Putidaredoxin is a small bacterial iron-sulfur protein that carries electrons to cytochrome P450cam. The site considered here comprised its N-terminus, a short strand, an exposed loop, the helix that follows it and some neighbouring loops, a surface mixing hydrophobic and acidic side chains.

Target sequence: MGMNTYKIHVTNPDGTRTSLDALEGWQVMEILRDYGLPVKAECGGACCCATCHVYVDADWLDKLPPIGDEEECMLDSALAPKANSRLSCQIVMTPELDGLSLTIAPNGV

Starting binder, a 122-residue nanobody: QVQLQESGGGLVQAGGSLRLSCAASGTLSGNYLVGWYRQAPGKEREFVATILSNGFIYYADSVKGRFTISRDNAKNTVYLQMNSLKPEDTAVYYCAVVFLLNLPRGRYDEYWGQGTQVTVSS

Folding the sequences together gives this model.
């Protein structure tokens, strides 16, 4: 019995694009780090820093869980925040997010 | 090599509670996830809840507020407290551990328990 895998489409800071296999139940931050993408994630996904910052493509924003107060507060300290900013440690891979498209935001890496 | 043993399943009336346990026989170290999944007859396996090695916890919407995942590191055991049970929670519940190896991208090891039956009668 194996885990289902899904796809995440990632644009790196240098503009290159990569499609990743994503495990159901993982934080998106951990998937990005597993592939060696430039996500600093200083707090290790504890939502106490903004270094796992990503921009979520417009087609996908409405499919994510609502942004929580803790995440919104941490994003106030993020580099280059935008309306589509999210912390990737707060996004968990699910079947509904198969094909999720996002861009790694500046995070000091 | 990790072996997983689920326990705590059984028959319970709607509104009742059960606590599932997933005991791991080996060391859980490094970057890993422990999760509960369930499969009802004739349906696809469905995500229930996860706890990551960093402490992050995530629940499926269908169980949020009713189920609680927790971990006892001294016993290498993960629990699923299931409250306010409904007939639609009837399924075989599986525990799984996934280790992310941080080596060639996309590599992981996964280990599954045998499953424990939960039946909720109306």
């Amino acid at each position: 019995m194996g885990m289902n895998t899904y796809k995440i489409h990632v644009t790196n800071p240098d503009g290159t694009r990569t499609s990743l296999d994503a495990l159901e139940g993982w934080q998106v931050m951990e998937i990005l780090r597993d592939y060696g993408l430039p996500v600093k994630a200083e707090c290790g996904g504890a939502c106490c820093c903004a270094t796992c910052h990503v921009y979520v493509d417009a087609d996908w924003l409405d499919k994510l869980p609502p942004i929580g107060d803790e995440e919104e507060c941490m994003l106030d300290s993020a580099l280059a925040p935008k309306a589509n900013s999210r912390l990737s440690c707060q996004i968990v891979m699910t079947p509904e997010l198969d094909g999720l498209s996002l861009t790694i935001a500046p995070n000091g890496v | 090599q990790v072996q997983l043993q689920e326990s705590g399943g059984g028959l319970v009336q709607a509104g009742g509670s059960l606590r599932l346990s997933c005991a791991a026989s080996g060391t859980l170290s490094g970057n890993y996830l422990v999760g509960w999944y369930r499969q009802a007859p004739g349906k696809e396996r469905e995500f229930v809840a996860t706890i990551l090695s960093n402490g992050f916890i995530y629940y499926a919407d269908s169980v949020k507020g009713r189920f609680t995942i927790s971990r006892d590191n001294a016993k290498n055991t993960v629990y699923l407290q299931m409250n306010s049970l409904k007939p639609e929670d009837t399924a075989v519940y599986y525990c799984a551990v996934v280790f992310l190896l941080n080596l060639p991208r996309g590599r992981y090891d996964e280990y599954w328990g045998q499953g424990t039956q939960v039946t909720v009668s109306s």

All structures were computed rather than measured, so every effect on binding should be read as a prediction. Numbering is sequential along each chain, not by an antibody scheme. Each variant carried mutations in the binder and was compared with its parent, the best design up to that point.

## Variant 1: N31K, L33T

Both mutations lay in CDR1. The starting design had no reliable placement on the target, so the old residues had no assignable contacts. Predicted binding was reduced. The variant was not reliably placed either, leaving the cause unknown.

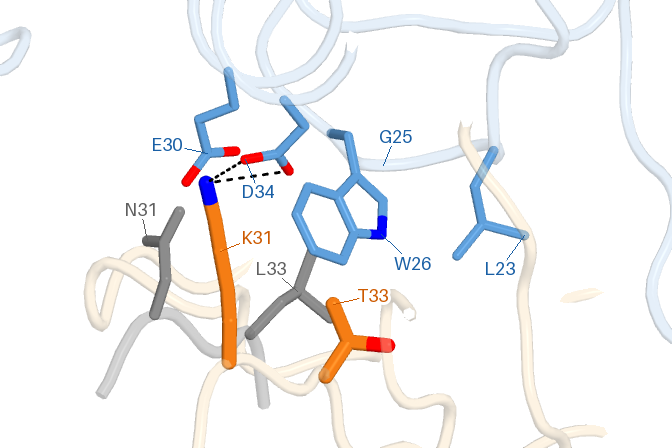
N31K and L33T near target W26, E30 and D34, with old side chains in gray, new ones in orange and target residues in blue. Only one of the repeated predictions is pictured each time, with dashes for its possible hydrogen bonds; the text follows the consensus of the predictions, so the two can differ.

## Variant 2: Y32P, L52Y

Proline replaced an aromatic residue in CDR1, and tyrosine replaced a leucine in CDR2. The pair reduced predicted binding relative to the starting design. Again, no dependable interface emerged to explain the result.

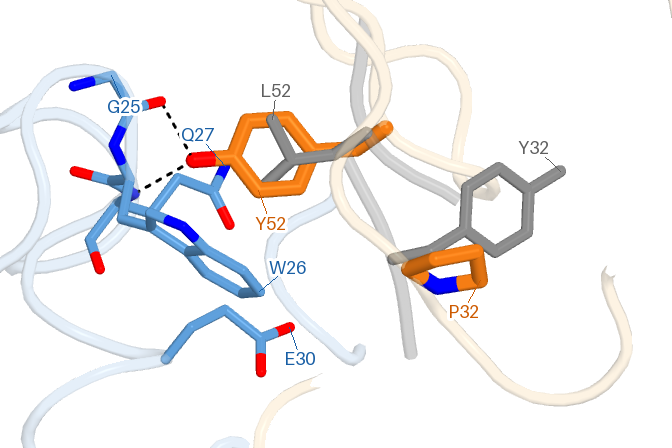
L52Y and Y32P beside target G25, W26, Q27 and E30.

## Variant 3: L33R, N54M

These mutations added a positive charge to CDR1 and made a polar CDR2 position hydrophobic. Predicted binding was reduced, with the pose still unresolved. The starting design remained the parent.

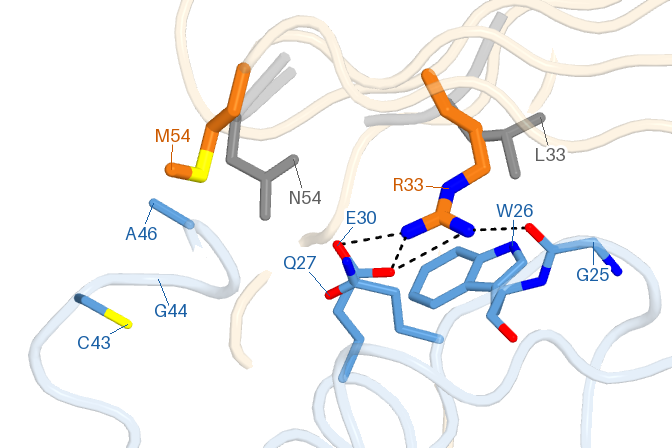
L33R and N54M with target W26, Q27, E30 and G44.

## Variant 4: L101R, R105G

CDR3 gained an arginine at one position and lost one at another, neither with known contacts. Predicted binding improved, and this variant became the parent.

The binder now had a defined pose, in which R101 grazed target D34 and G105 lay at the edge of target D21 and Y35. A positive charge near the acidic helix may have helped, as may glycine's flexibility, but the two effects were not separated.

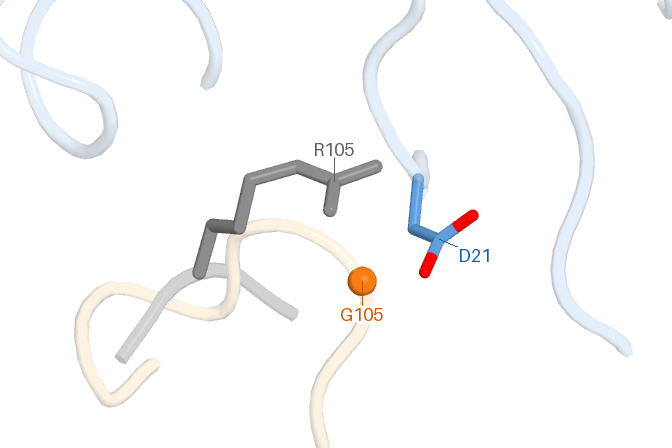
R105G near target D21, with the old binder superimposed on the new pose.

## Variant 5: V98L, L100H

In the parent's CDR3, V98 rested against target M3, and L100 against target W26 and D34. Mutating both reduced predicted binding.

L98 additionally reached target L23, while H100 touched target Y35 and hydrogen-bonded to the D21 backbone. Other hydrogen bonds appeared too, but binder L52 lost target W26 and binder Y108 lost target M3. The new polar contacts may not have compensated for the disturbed hydrophobic packing.

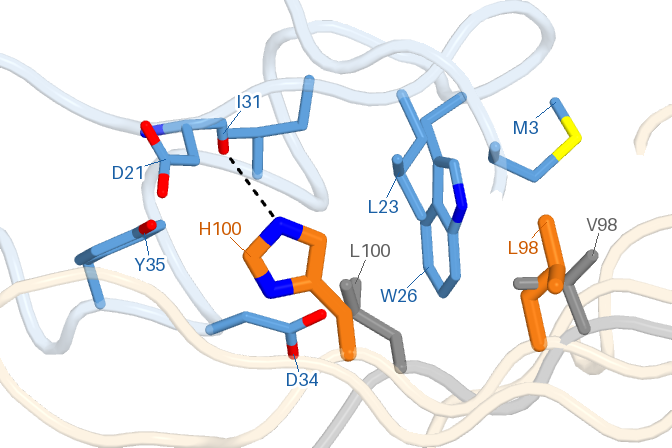
L100H and V98L among target M3, D21, L23, W26, D34 and Y35.

## Variant 6: F56V, R101K, N102K, L103I

F56 in CDR2 had lain against target Q27 and V92. The three CDR3 residues bordered target D34, to which N102 made a hydrogen bond through its backbone. Predicted binding was greatly reduced, and the pose became uncertain. Loss of the aromatic surface or a reshaped CDR3 could have been responsible.

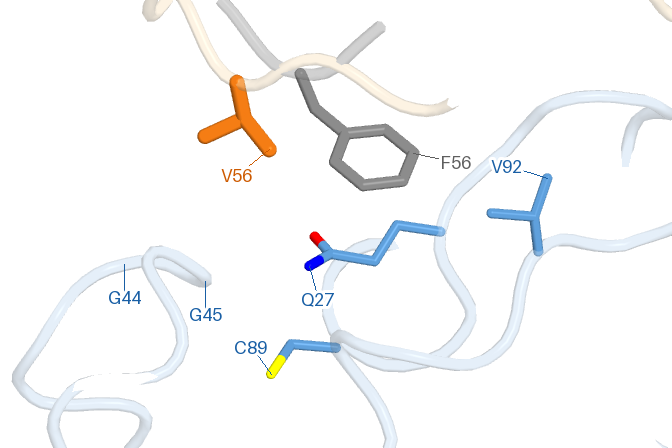
F56V near target Q27, G44 and V92.

## Variant 7: L100T, R101H

In CDR3, L100 had contacted target W26 and D34, and R101 had just reached D34. The result was reduced predicted binding.

T100 kept both partners and added a hydrogen bond to target D34, while H101 stayed marginal. Binder Y108 traded its contacts with target M3 for a bond to the D21 backbone. A smaller hydrophobic surface or the loss of positive charge possibly outweighed the gains.

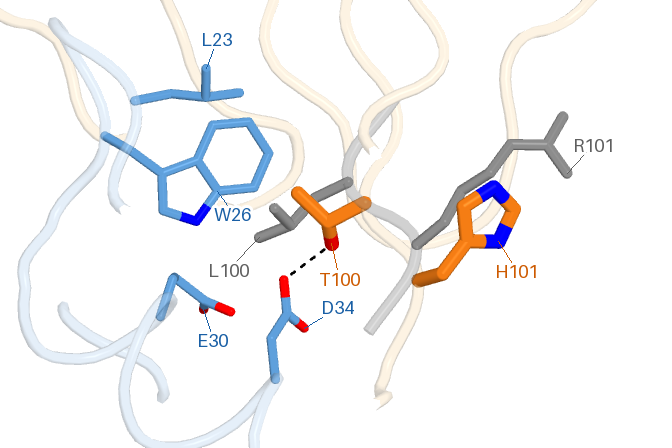
L100T and R101H beside target W26, E30 and D34.

## Variant 8: L100V, P104M

This variant shortened L100, the neighbour of target W26 and D34, and replaced a CDR3 proline that had no consistent contact. Predicted binding was sharply reduced. No reliable pose remained, so poorer coverage of target W26 and an altered loop shape were only conjectures.

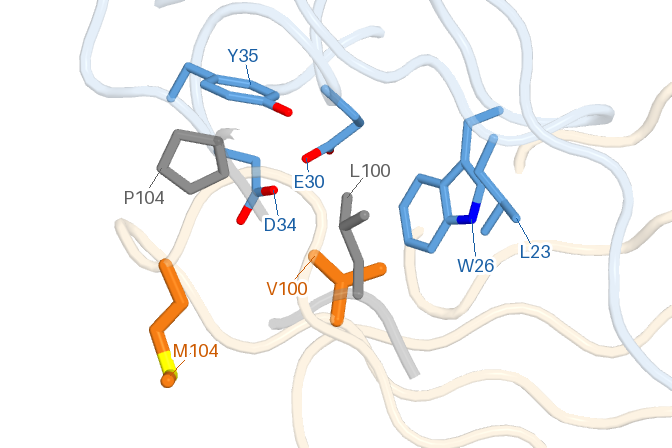
L100V and P104M with target W26, D34 and Y35.

## Variant 9: N54K, V98L, L100Q, G105S

N54 in CDR2 had hydrogen-bonded to target Q27 and E30. In CDR3, V98 met target M3, L100 met target W26 and D34, and G105 skimmed target D21 and Y35. Together the mutations reduced predicted binding by a large margin. The binder could no longer be placed with confidence, perhaps because several contact points changed at once.

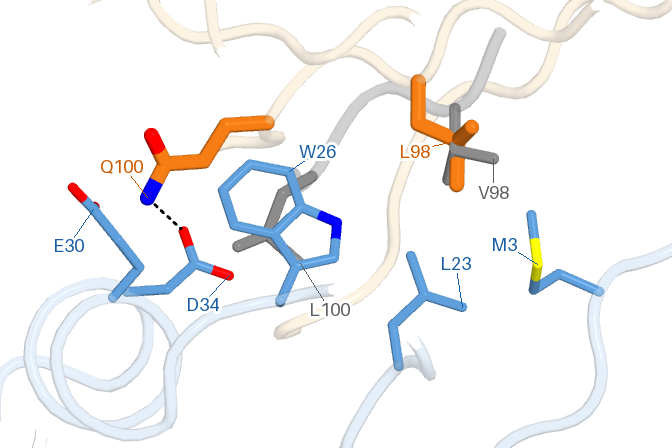
L100Q and V98L near target M3, L23, W26 and D34.

## Variant 10: L52N, F56V, G106A, E110D

In CDR2, L52 had touched target W26 and Q27, and F56 target Q27 and V92. In CDR3, G106 brushed target D21, while E110 lay against target G2 and bonded to the M3 backbone. Predicted binding was reduced and the pose was indeterminate. Three contacting side chains had become smaller or more polar, which plausibly loosened the fit.

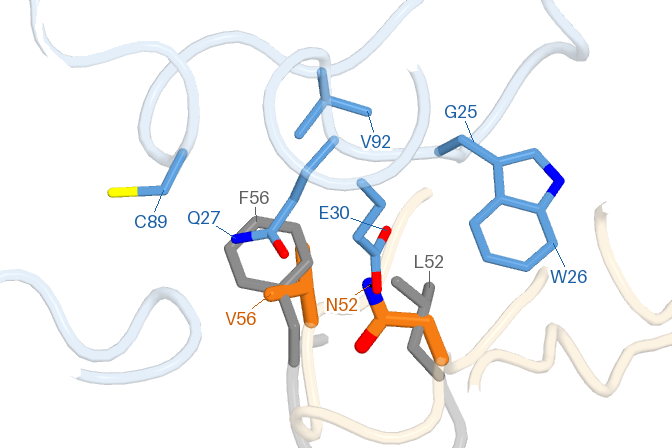
L52N and F56V beside target W26, Q27 and V92.

## Variant 11: L33Y, N54K, L100H, G106K

L33 in CDR1 had covered target G25 and W26. N54 bonded to target Q27 and E30, L100 met target W26 and D34, and G106 sat close to target D21. Predicted binding was strongly reduced, with no trustworthy pose. Crowding by two new rings around target W26 was one possible cause.

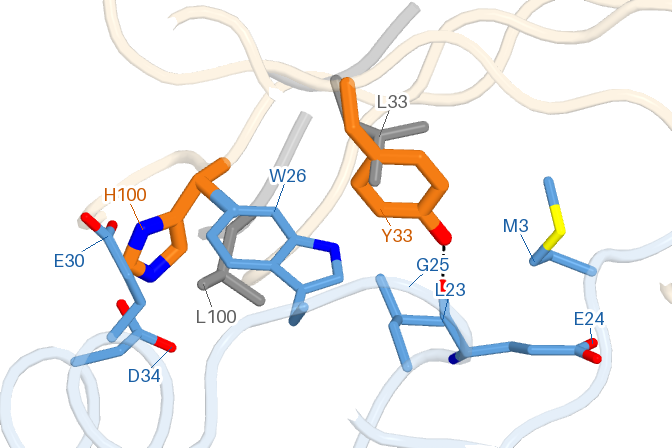
L100H and L33Y around target G25, W26, E30 and D34.

## Variant 12: L33N, L52Q, I57T, P104R

Binder L33 and L52 had flanked target W26, also touching target G25 and Q27 respectively. I57 in CDR2 and P104 in CDR3 had no persistent partners. Predicted binding improved greatly, and all four mutations were carried forward.

N33 kept the contact with target W26. Q52 hydrogen-bonded to both the backbone and side chain of target Q27 and leaned on E30. Binder F47, T50 and Y58 closed around target G25, although N54 lost its bond to target E30 and Y108 left target M3. T57 and R104 had no lasting contacts. Amides probably suited this loop's exposed polar groups better than leucines, though no mutation was tested alone.

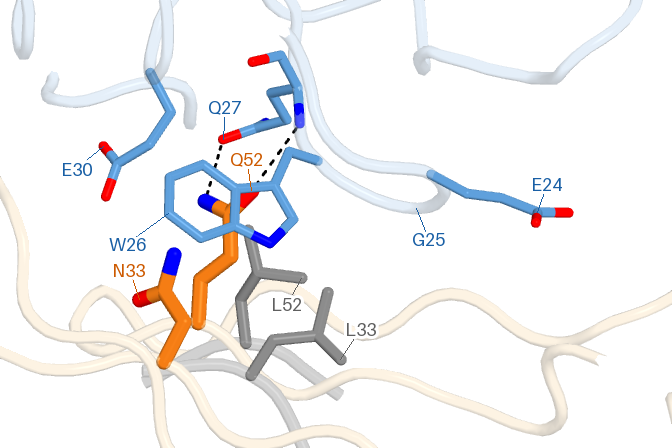
L52Q and L33N with target G25, W26, Q27 and E30.

## Variant 13: N33H, V98L, L103P, Y108I

In the new parent, N33 touched target W26, and V98 sat among target M3, L23 and W26. L103 shared a backbone hydrogen bond with target D34. Y108 in CDR3 covered target D21, L23 and W26 and bonded to the D21 backbone. Predicted binding was greatly reduced.

H33 gained a bond to target D34, but P103, lacking a backbone NH, lost its own. I108 retained packing without the hydrogen bond, and binder T50 lost its bond to target G25. The missing bonds to the target backbone likely contributed.

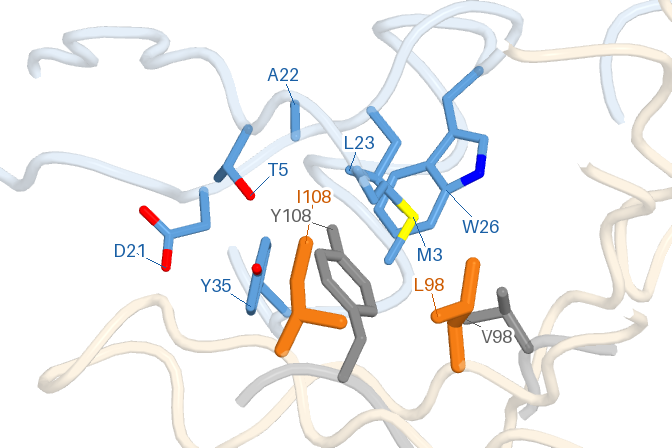
Y108I and V98L among target M3, D21, L23 and W26.

## Variant 14: L28I, R107L

Neither L28 in CDR1 nor R107 in CDR3 had consistently touched the target. Predicted binding improved, making this variant the parent.

The new residues also stayed off the interface. Binder Q52 gained packing against target Q27, and L100 lost its packing against target D34. These contacts did not explain the improvement; an indirect effect on loop conformation was possible.

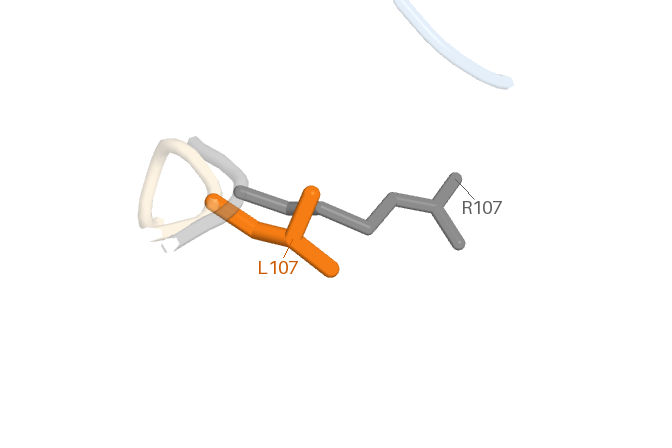
R107L, with no target residue near enough to be drawn.

## Variant 15: F56E, V98I, L103R, G106A

F56 had rested on target Q27 and V92, and V98 on target M3, L23 and W26. L103 made its backbone bond to target D34, and G106 grazed target Y35. This combination severely reduced predicted binding and left no dependable pose. A charge beside target V92 or extra bulk at binder position 98 may have been poorly tolerated.

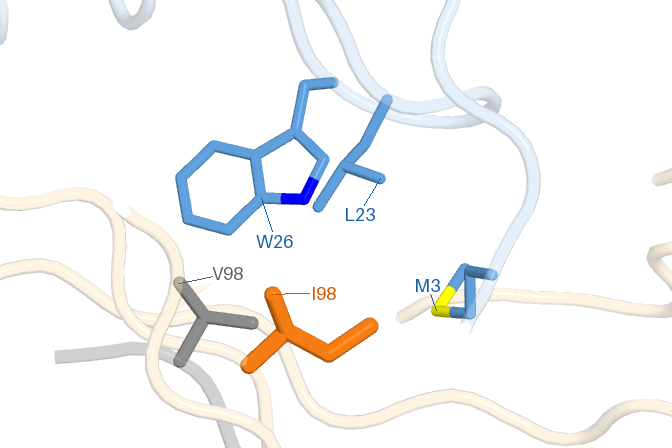
V98I beside target M3, L23 and W26.

## Variant 16: N102Y, Y108N

The backbone of N102 had hydrogen-bonded to target D34. Y108 spanned target T5, D21, L23 and W26 and bonded to the D21 backbone. Predicted binding was reduced, so the parent was kept.

Y102 scarcely reached target D34, N108 had no stable contact, and binder T50 lost its bond to target G25. The mutations appeared to have loosened two separate CDR3 anchors.

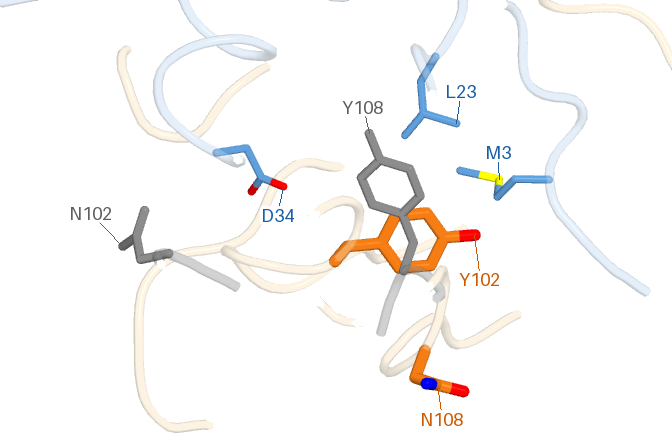
Y108N and N102Y near target M3, L23 and D34, with the old binder superimposed on the new pose.

## The resulting design

Variant 14 was the best overall, with a confidently modelled interface and greatly improved predicted binding over the start. It carried L28I, L33N, L52Q, I57T, L101R, P104R, R105G and R107L.

Final sequence: QVQLQESGGGLVQAGGSLRLSCAASGTISGNYNVGWYRQAPGKEREFVATIQSNGFTYYADSVKGRFTISRDNAKNTVYLQMNSLKPEDTAVYYCAVVFLRNLRGGLYDEYWGQGTQVTVSS

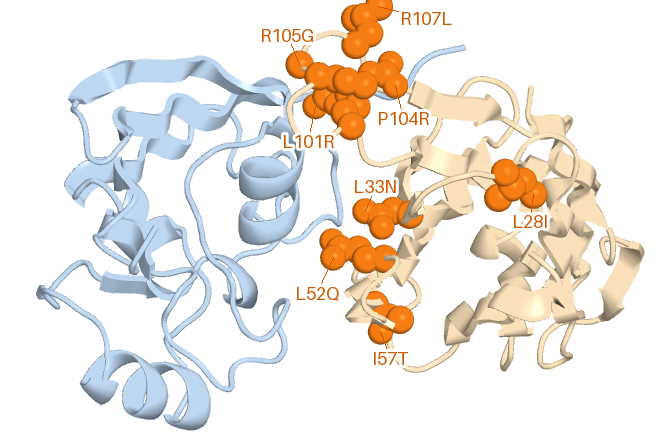
The whole final complex, with the target in pale blue, the binder in pale orange and side chains that differ from the start as orange spheres.

The predictions favored hydrophobic cover for target M3, L23 and W26, supplied by a compact V98, a leucine at 100 and an aromatic Y108. Binder Y37, R45, E110 and W112 held the adjoining target N-terminus. Along target G25 to E30, they favored neutral hydrogen-bonding side chains (N33, T50, Q52, N54) bordered by aromatic ones (F47, F56, Y58). Target D34 was best met by a salt bridge from R101 and hydrogen bonds from the backbone of binder residues 101 to 103.

The predictions disfavored variants that enlarged V98, replaced L100 or N54, removed the rings of F56 or Y108, or put proline at 103. Each of these changes came with others, so they are cautions rather than isolated effects. An extra hydrogen bond to target D34 did not suffice when contacts elsewhere were lost.